Designing a minibinder against a HicB family protein

The target is a HicB family protein from Cyanophyceae, or possibly one domain of it. The binding site spans a helix, the neighbouring strands and nearby loops.

Target sequence: MIEYTVIYERGQTNWGAYVPDLPGCVSIGDTLAEVQENIKEAIALYLEVLKEDGQPIPEPSTQVGKVAVTI

Starting binder, 92 residues: SLEEEIKKKEILFALRYIVDTLKDAGDVMAKIAAKLLLLLIKIVMKYFGIKLSKEEIDALVEDAEEAIDKNSISEKTKKEVKEVLQEVKELQ

Here is the predicted structure of the unmutated complex.
């Protein structure tokens, strides 16, 4: 099992998602729950093409964090 | 409605973004981008309740084909990408 970090971005009317360790892997959805489902499909497709072309599967290497600041 | 117009504009911007990446994509990335374009259009048409017109889809495909024709990727990859783009046109 491989886990990739996904970044979710809220738009005016929808949500976007991208995967930092899979450049170009993006999806959209009406809600956060929908884009969470849709990015799974995009990741699966991305990895399928890599495998078919004999390309290495990128290692997950992105972590996210939060830093508290006073403003 | 205004909400539907804004939603369609945001969706087309995202699809256009993928199309625009084809100009500089390598062989593997071009295949991925084309298949992602197909996937996203299917998602939009099935789940968002917004229909992309034949004209809007054709414009995306024409721009994608132009980007691929100008790309230095292999002729085999160009053919594979164009086959995926034909599937996009057939979604109507």
């Amino acid at each position: 099992m491989i886990e990739y970090t996904v970044i979710y971005e809220r738009g005016q009317t929808n949500w976007g998602a991208y995967v930092p360790d899979l450049p170009g892997c993006v999806s959209i959805g009406d809600t956060l729950a929908e884009v969470q489902e849709n990015i799974k499909e995009a990741i699966a497709l991305y990895l399928e093409v890599l495998k078919e072309d004999g390309q290495p599967i990128p290692e997950p290497s992105t972590q996210v964090g939060k830093v508290a600041v006073t403003i | 409605s205004l909400e539907e117009e804004i939603k369609k504009k945001e969706i087309l911007f995202a699809l256009r973004y993928i199309v625009d990446t084809l100009k500089d994509a390598g062989d593997v990335m071009a295949k991925i981008a084309a298949k992602l374009l197909l996937l996203l259009i299917k998602i939009v048409m099935k789940y968002f309740g917004i229909k992309l017109s034949k004209e809007e889809i054709d414009a995306l495909v024409e721009d994608a084909e132009e980007a691929i024709d100008k790309n230095s990727i292999s002729e085999k990859t160009k053919k594979e990408v164009k086959e995926v783009l034909q599937e996009v046109k057939e979604l109507q």

The binder's first helix reaches the target loop around Thr13, and its second lies along the target helix that carries Leu45 and Tyr46. All structures and outcomes here are computed predictions about the interface, not measurements. Each round edits the current lead, the best design so far.

1. What does threonine in place of the binder's Met29 do to affinity? Result: It sharply reduces predicted affinity. Met29, on helix 2, only grazes target Pro23, Gly24 and Tyr46, and threonine makes no lasting contact. Such light contacts hardly explain the drop, though a β-branched residue may also suit the helix less well. Met29 stays.

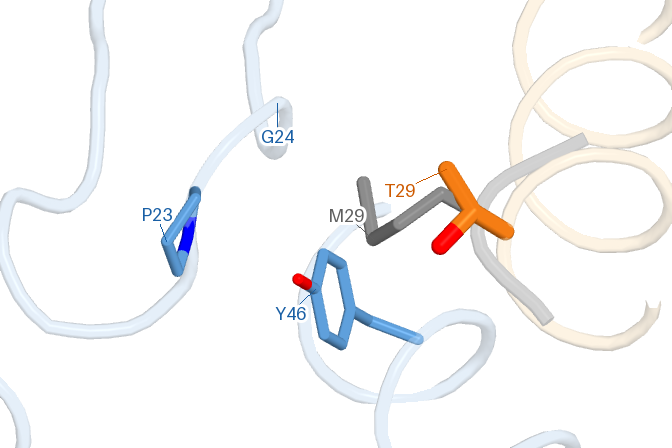
Threonine in place of Met29 near target Pro23, Gly24 and Tyr46, with the old side chain gray, the new one orange and target residues blue. These views use one predicted model apiece and draw its polar contacts as dashes; the discussion ignores those that don't recur across predictions.

2. Does it hurt binding to put lysine in place of Leu36 and isoleucine in place of Leu40? Result: Yes, predicted binding suffers badly. These helix 2 leucines rest against the target, Leu36 on Ala42 and Leu45, and Leu40 on Ser27. The variant cannot be placed reliably and is dropped. Burying a charge at 36 is a plausible cause, but the edits are not separated.

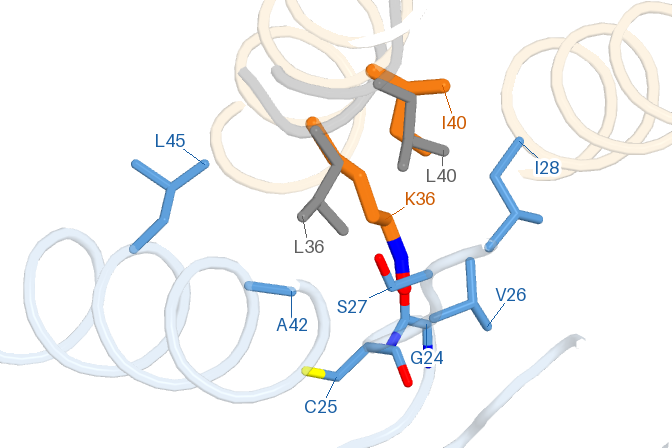
Lysine and isoleucine in place of Leu36 and Leu40, with target Ser27, Ala42 and Leu45.

3. Does the binder bind better with tyrosine in place of both Glu10 and Ile32? Result: No, it is predicted to bind far worse. Glu10, on helix 1, hydrogen-bonds to target Gln12, Thr13 and Asn14, while Ile32, on helix 2, sits against target Tyr46 and Val49. No convincing complex emerges, perhaps because one or both rings are too bulky. Neither edit is kept.

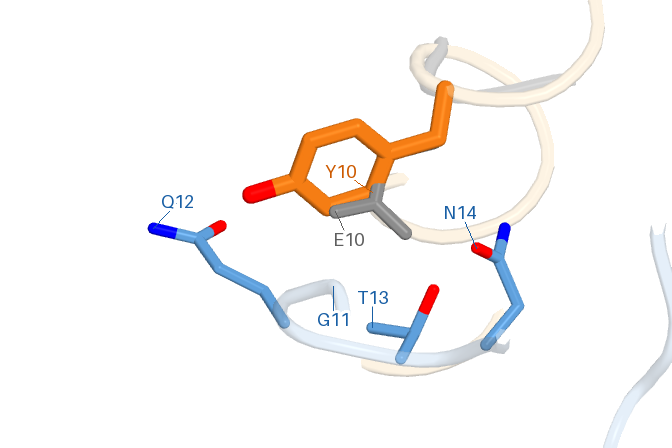
Tyrosine in place of Glu10, overlaid on the earlier pose beside target Gly11 to Asn14.

4. How does valine in place of Ile32 affect affinity? Result: It lowers computed affinity. Valine still meets target Tyr46 and Val49, but the binder's Leu36 loses touch with target Leu45. With one carbon fewer, valine probably fills this hydrophobic patch less well, so Ile32 stays.

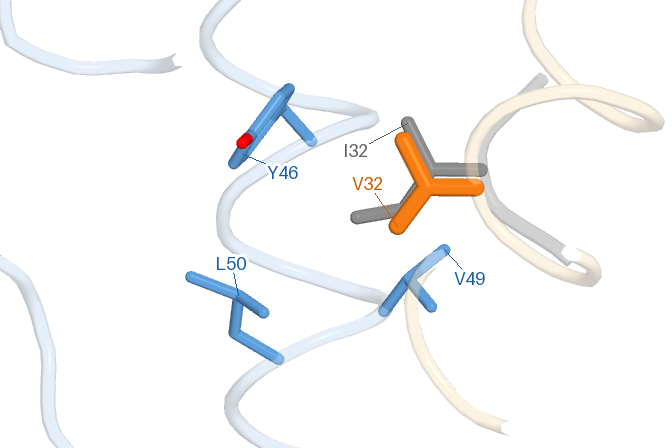
Valine in place of Ile32, with target Tyr46, Val49 and Leu50.

5. Is there a cost to tyrosine in place of Glu10 and methionine in place of Leu40? Result: Yes, modelled binding falls steeply. The current lead bonds to the target loop through Glu10 and touches target Ser27 through Leu40, whereas the variant finds no dependable position and is discarded. Tyrosine at 10 has now appeared in two poor variants, though never alone.

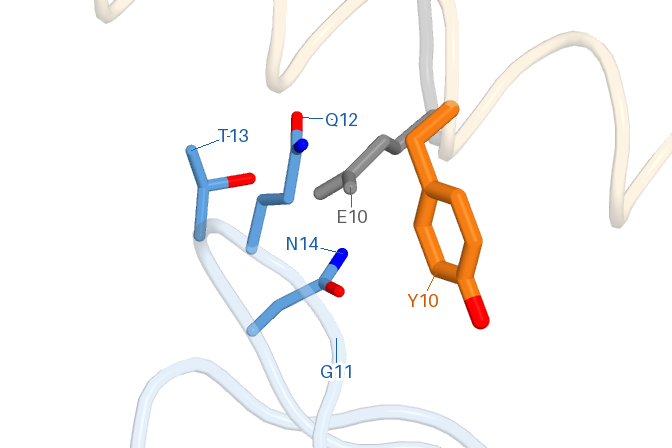
Tyrosine in place of Glu10, with target Gln12, Thr13 and Asn14.

6. Does binding improve with arginine in place of Ile32 and serine in place of Ile43? Result: No, the prediction is much worse. Ile32 covers target Tyr46 and Val49, and Ile43, further along helix 2, leans on target Asn38. Trading both for polar residues probably removes useful packing, but the variant's placement is too uncertain to tell. The current lead stands.

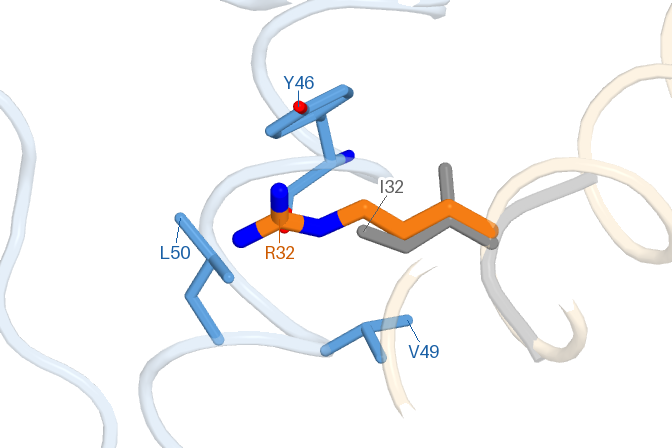
Arginine in place of Ile32, overlaid on the earlier pose beside target Tyr46, Val49 and Leu50.

7. What do histidine in place of Leu39 and lysine in place of Met45 do to affinity? Result: They raise predicted affinity. Leu39, on helix 2, offers only packing against target Glu41, Ala42 and Leu45. Histidine lies against target Asn38 and Leu45 and adds hydrogen bonds to Ser27 and the Asn38 backbone. A ring that both packs and bonds seems to suit this partly polar spot. Binder position 45 has no lasting target contact before or after, though it may still contribute. Both edits carry forward.

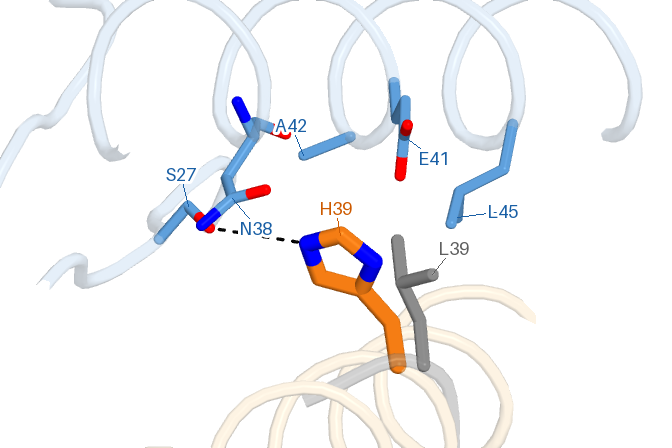
Histidine in place of Leu39, with target Ser27, Asn38 and Leu45.

8. Does binding suffer with leucine in place of Ile6 and lysine in place of His39? Result: Yes, it is predicted to suffer greatly. On helix 1, leucine only brushes target Gln12 and Thr13, where Ile6 sits snugly. Lysine forms a salt bridge with target Glu41 but gives up histidine's hydrogen bonds and packing. Either loss could be responsible, and neither edit is kept.

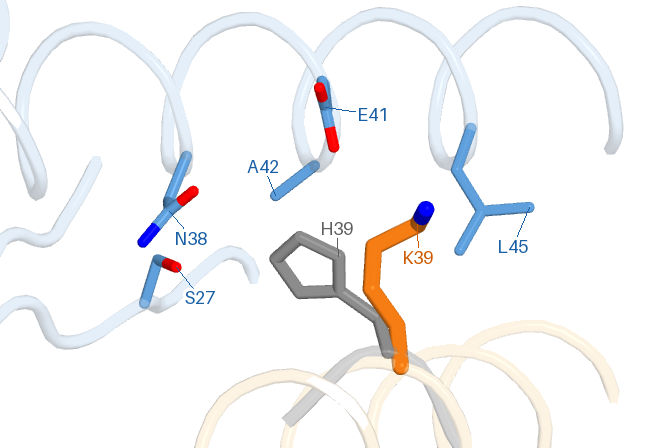
Lysine in place of His39, with target Ser27, Asn38 and Glu41.

9. Is binding stronger with serine in place of Ile6 and histidine in place of Lys31? Result: No, modelled binding is weaker. Serine scarcely reaches target Gln12 and Thr13, and the binder's Glu10 loses its bonds to their backbone. On helix 2, histidine exchanges a salt bridge with target Asp53 for contact with Val49. Both helices may lose some grip, and the current lead is unchanged.

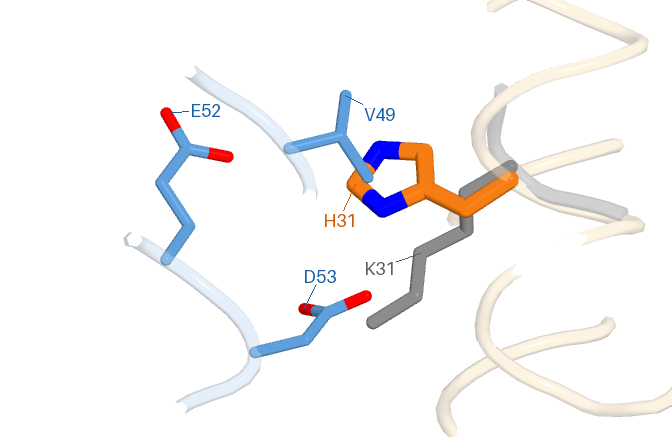
Histidine in place of Lys31, with target Val49, Glu52 and Asp53.

10. What happens to affinity with glutamate in place of Ala59? Result: Predicted affinity stays about the same. This position is on helix 3, and neither side chain engages the target, which probably explains why the added charge matters so little. Ala59 stays.

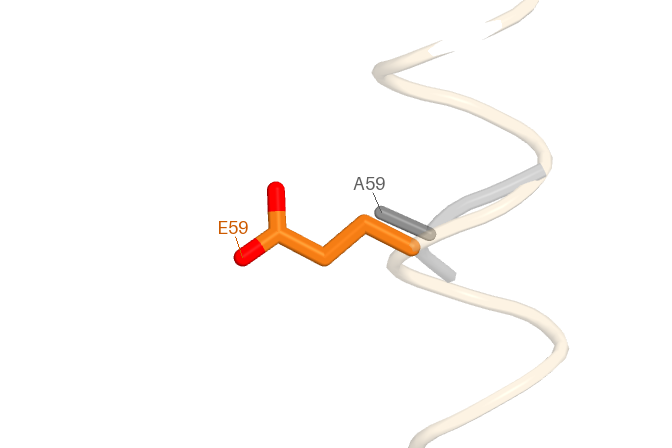
Glutamate in place of Ala59, with no target residue close enough to draw.

11. Does tyrosine in place of Leu40 hurt binding? Result: Yes, computed binding drops sharply. Tyrosine keeps leucine's contact with target Ser27, bonds to its backbone and reaches Val26. Meanwhile, binder Ile6 loses target Gln12 and binder Ile18 loses target Val26. The larger ring may gain its local contacts by unsettling helix 1. Leu40 stays.

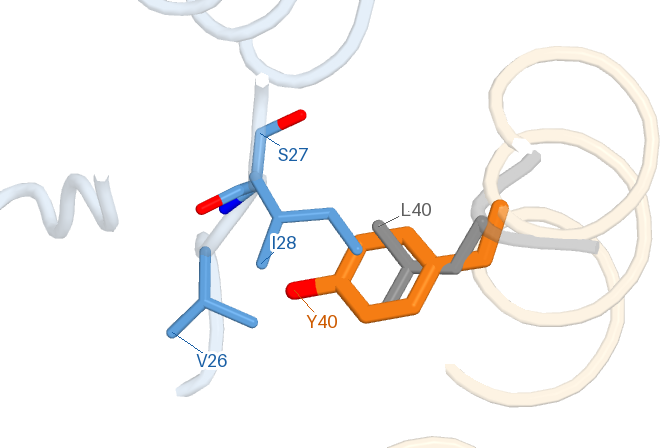
Tyrosine in place of Leu40, with target Val26, Ser27 and Ile28.

12. Does the binder do better with tyrosine in place of Leu40 and leucine in place of Ile43? Result: No, predicted binding is far worse. Tyrosine spreads across target Val26 to Ile28, bonding to the strand's backbone, and leucine preserves the contact with target Asn38. But binder Ile6 comes away from the target loop, and Glu10 loses a backbone bond there. Bulk at 40 again seems to cost helix 1, and both edits are dropped.

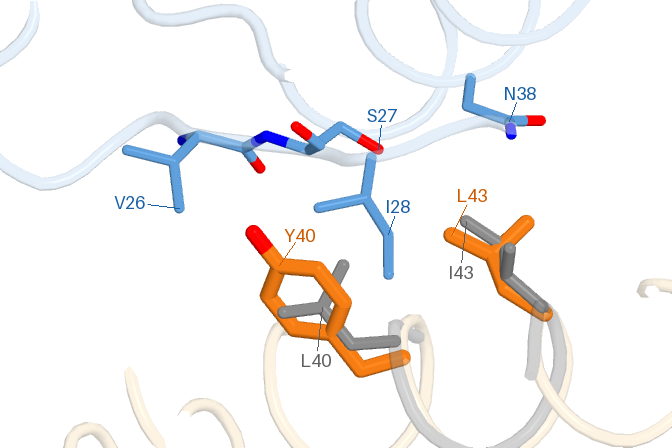
Tyrosine and leucine in place of Leu40 and Ile43, with target Val26, Ser27, Ile28 and Asn38.

13. What do histidine in place of Glu10 and valine in place of Leu36 do to affinity? Result: They leave expected affinity roughly unchanged. Histidine touches target Gln12 without glutamate's hydrogen bonds, and valine only skims the surface. Binder Ile6 and Ile18 lose contacts too. However, binder Lys31, His39 and Ile43 pick up target Val49, Ala42 and Ile28 respectively, which may compensate. The edits are not adopted.

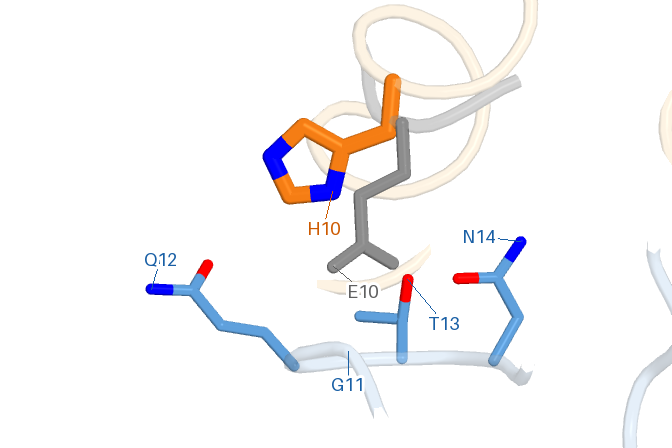
Histidine in place of Glu10, with target Gly11 to Asn14.

14. Is serine in place of Thr21 harmful to binding? Result: No, it is essentially neutral in the prediction. Neither residue at this helix 1 position holds a contact with the target, so the missing methyl group appears to cost little. Thr21 stays.

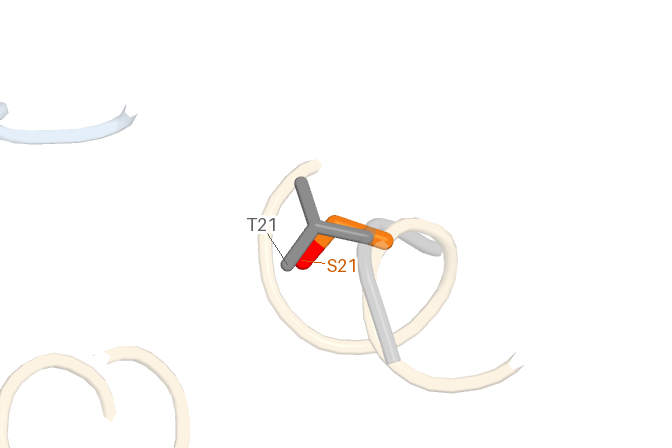
Serine in place of Thr21, with no target residue near enough to show.

15. Does binding improve with glutamate in place of Ile32 and methionine in place of His39? Result: No, modelled binding is much worse. The variant has no trustworthy bound arrangement. Glutamate would bring charge to target Tyr46 and Val49, and methionine cannot reproduce histidine's bonds to target Ser27 and Asn38. Either could explain the drop, and neither is kept.

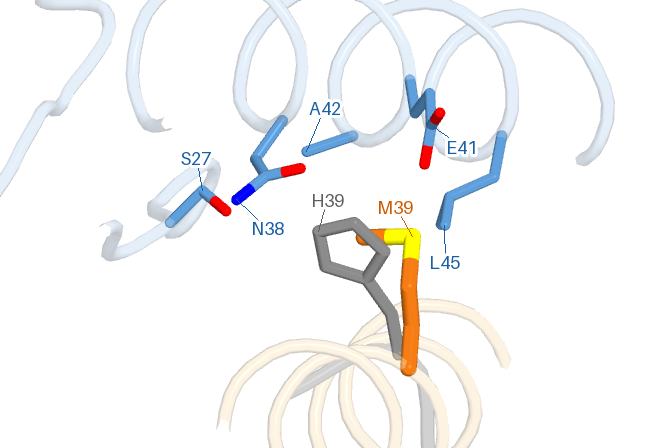
Methionine in place of His39, overlaid on the earlier pose beside target Ser27, Asn38 and Leu45.

16. How does leucine in place of both Val28 and Ile32 affect affinity? Result: It greatly reduces predicted affinity. On helix 2, Leu28 adds target Leu50 to valine's contacts with Asp53 and Gln55, and Leu32 retains target Tyr46 and Val49. The rest of that helix gains contacts, but binder Ile6 and Glu10 lose part of their hold on the target loop. The new shapes may shift how the binder sits. The current lead stands.

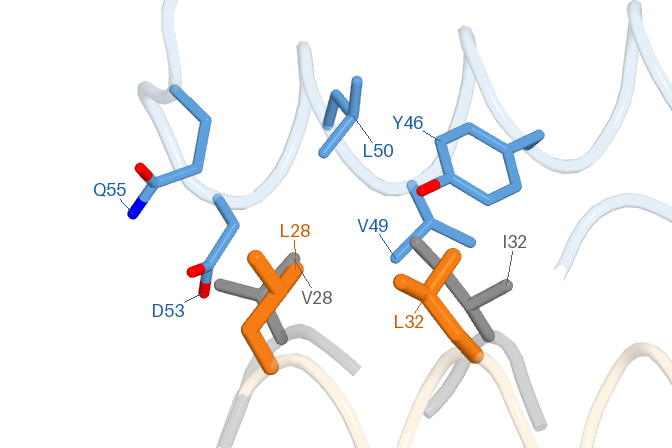
Leucine in place of Val28 and Ile32, with target Tyr46, Val49, Leu50, Asp53 and Gln55.

17. Does aspartate in place of Gly26 hurt binding? Result: No, it is predicted to help. This binder loop position has no stable target contact either way, although nearby Val28 now reaches target Leu50. Aspartate may steady the turn into helix 2, but the contacts do not establish a cause. The edit carries forward.

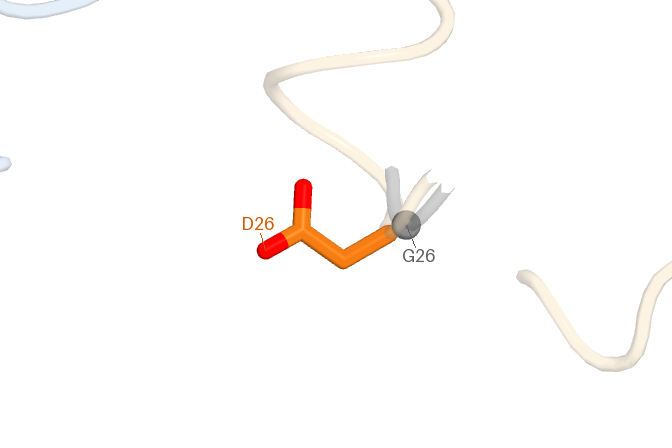
Aspartate in place of Gly26, with no target residue close enough to draw.

18. Does the binder bind better with arginine in place of Lys7 and lysine in place of Leu38? Result: Yes, computed binding is better. Arginine, on helix 1, keeps lysine's contact with target Thr13 and its salt bridge to Asp30. Position 38, on helix 2, makes no lasting target contact in either form. Elsewhere, binder Glu10 settles against target Thr13 and binder Tyr17 against target Tyr18 and Gly24, while binder Val28 and Met29 lose target Leu50 and Tyr46 respectively. Helix 1 may be better seated, though neither edit can be credited alone. Both are kept.

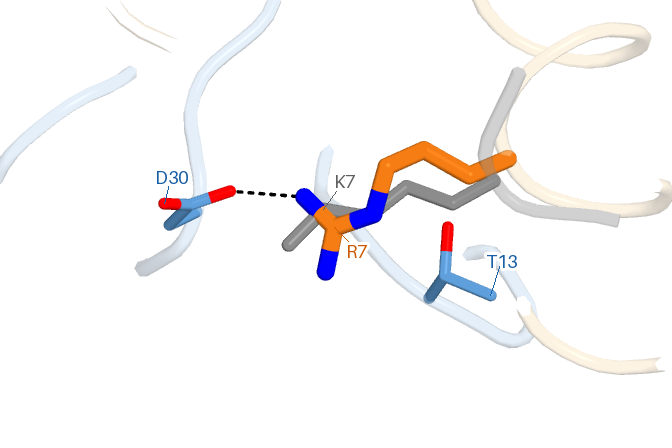
Arginine in place of Lys7, with target Thr13 and Asp30.

The best design combines Arg7, Asp26, Lys38, His39 and Lys45, and is predicted to bind far better than the start, with a confidently modelled interface.

Final sequence: SLEEEIRKKEILFALRYIVDTLKDADDVMAKIAAKLLKHLIKIVKKYFGIKLSKEEIDALVEDAEEAIDKNSISEKTKKEVKEVLQEVKELQ

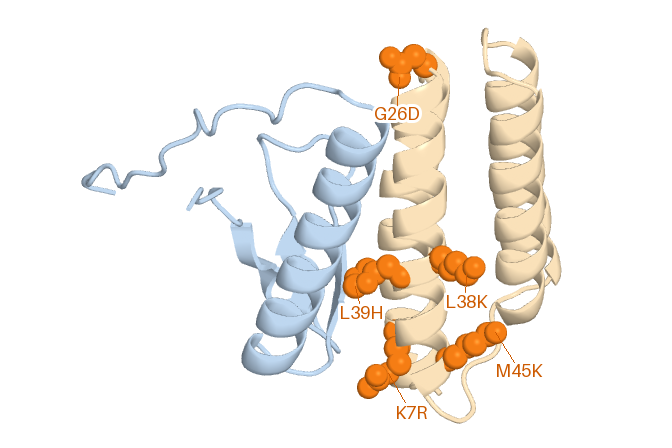
The whole final complex, with the target pale blue, the binder pale orange and side chains that differ from the start as orange spheres.

The predictions favor a binder that seats both helices together. On helix 2, they favor isoleucine at 32 against target Tyr46, Val49 and Leu50, where even valine falls short, and histidine at 39 to bond with target Ser27 and Asn38. Nonpolar Val28, Leu36, Leu40 and Ile43 supply the surrounding packing, Met29 is worth keeping, and lysines at 31 and 42 pair with target Asp53 and Glu41. On helix 1, they favor Ile6 against the target loop, a positive charge at 7 facing target Asp30, and Tyr17 and Ile18 over target Val26. Glu10 bonds to the loop, although histidine is tolerated there alongside valine at 36.

The predictions disfavor threonine at 29 and tyrosine at 40. Paired edits also warn, less conclusively, against charge at 32 or 36, tyrosine at 10, and replacing Ile6 or His39. Extra contacts on one helix are no promise of better predicted binding when the other loses its hold.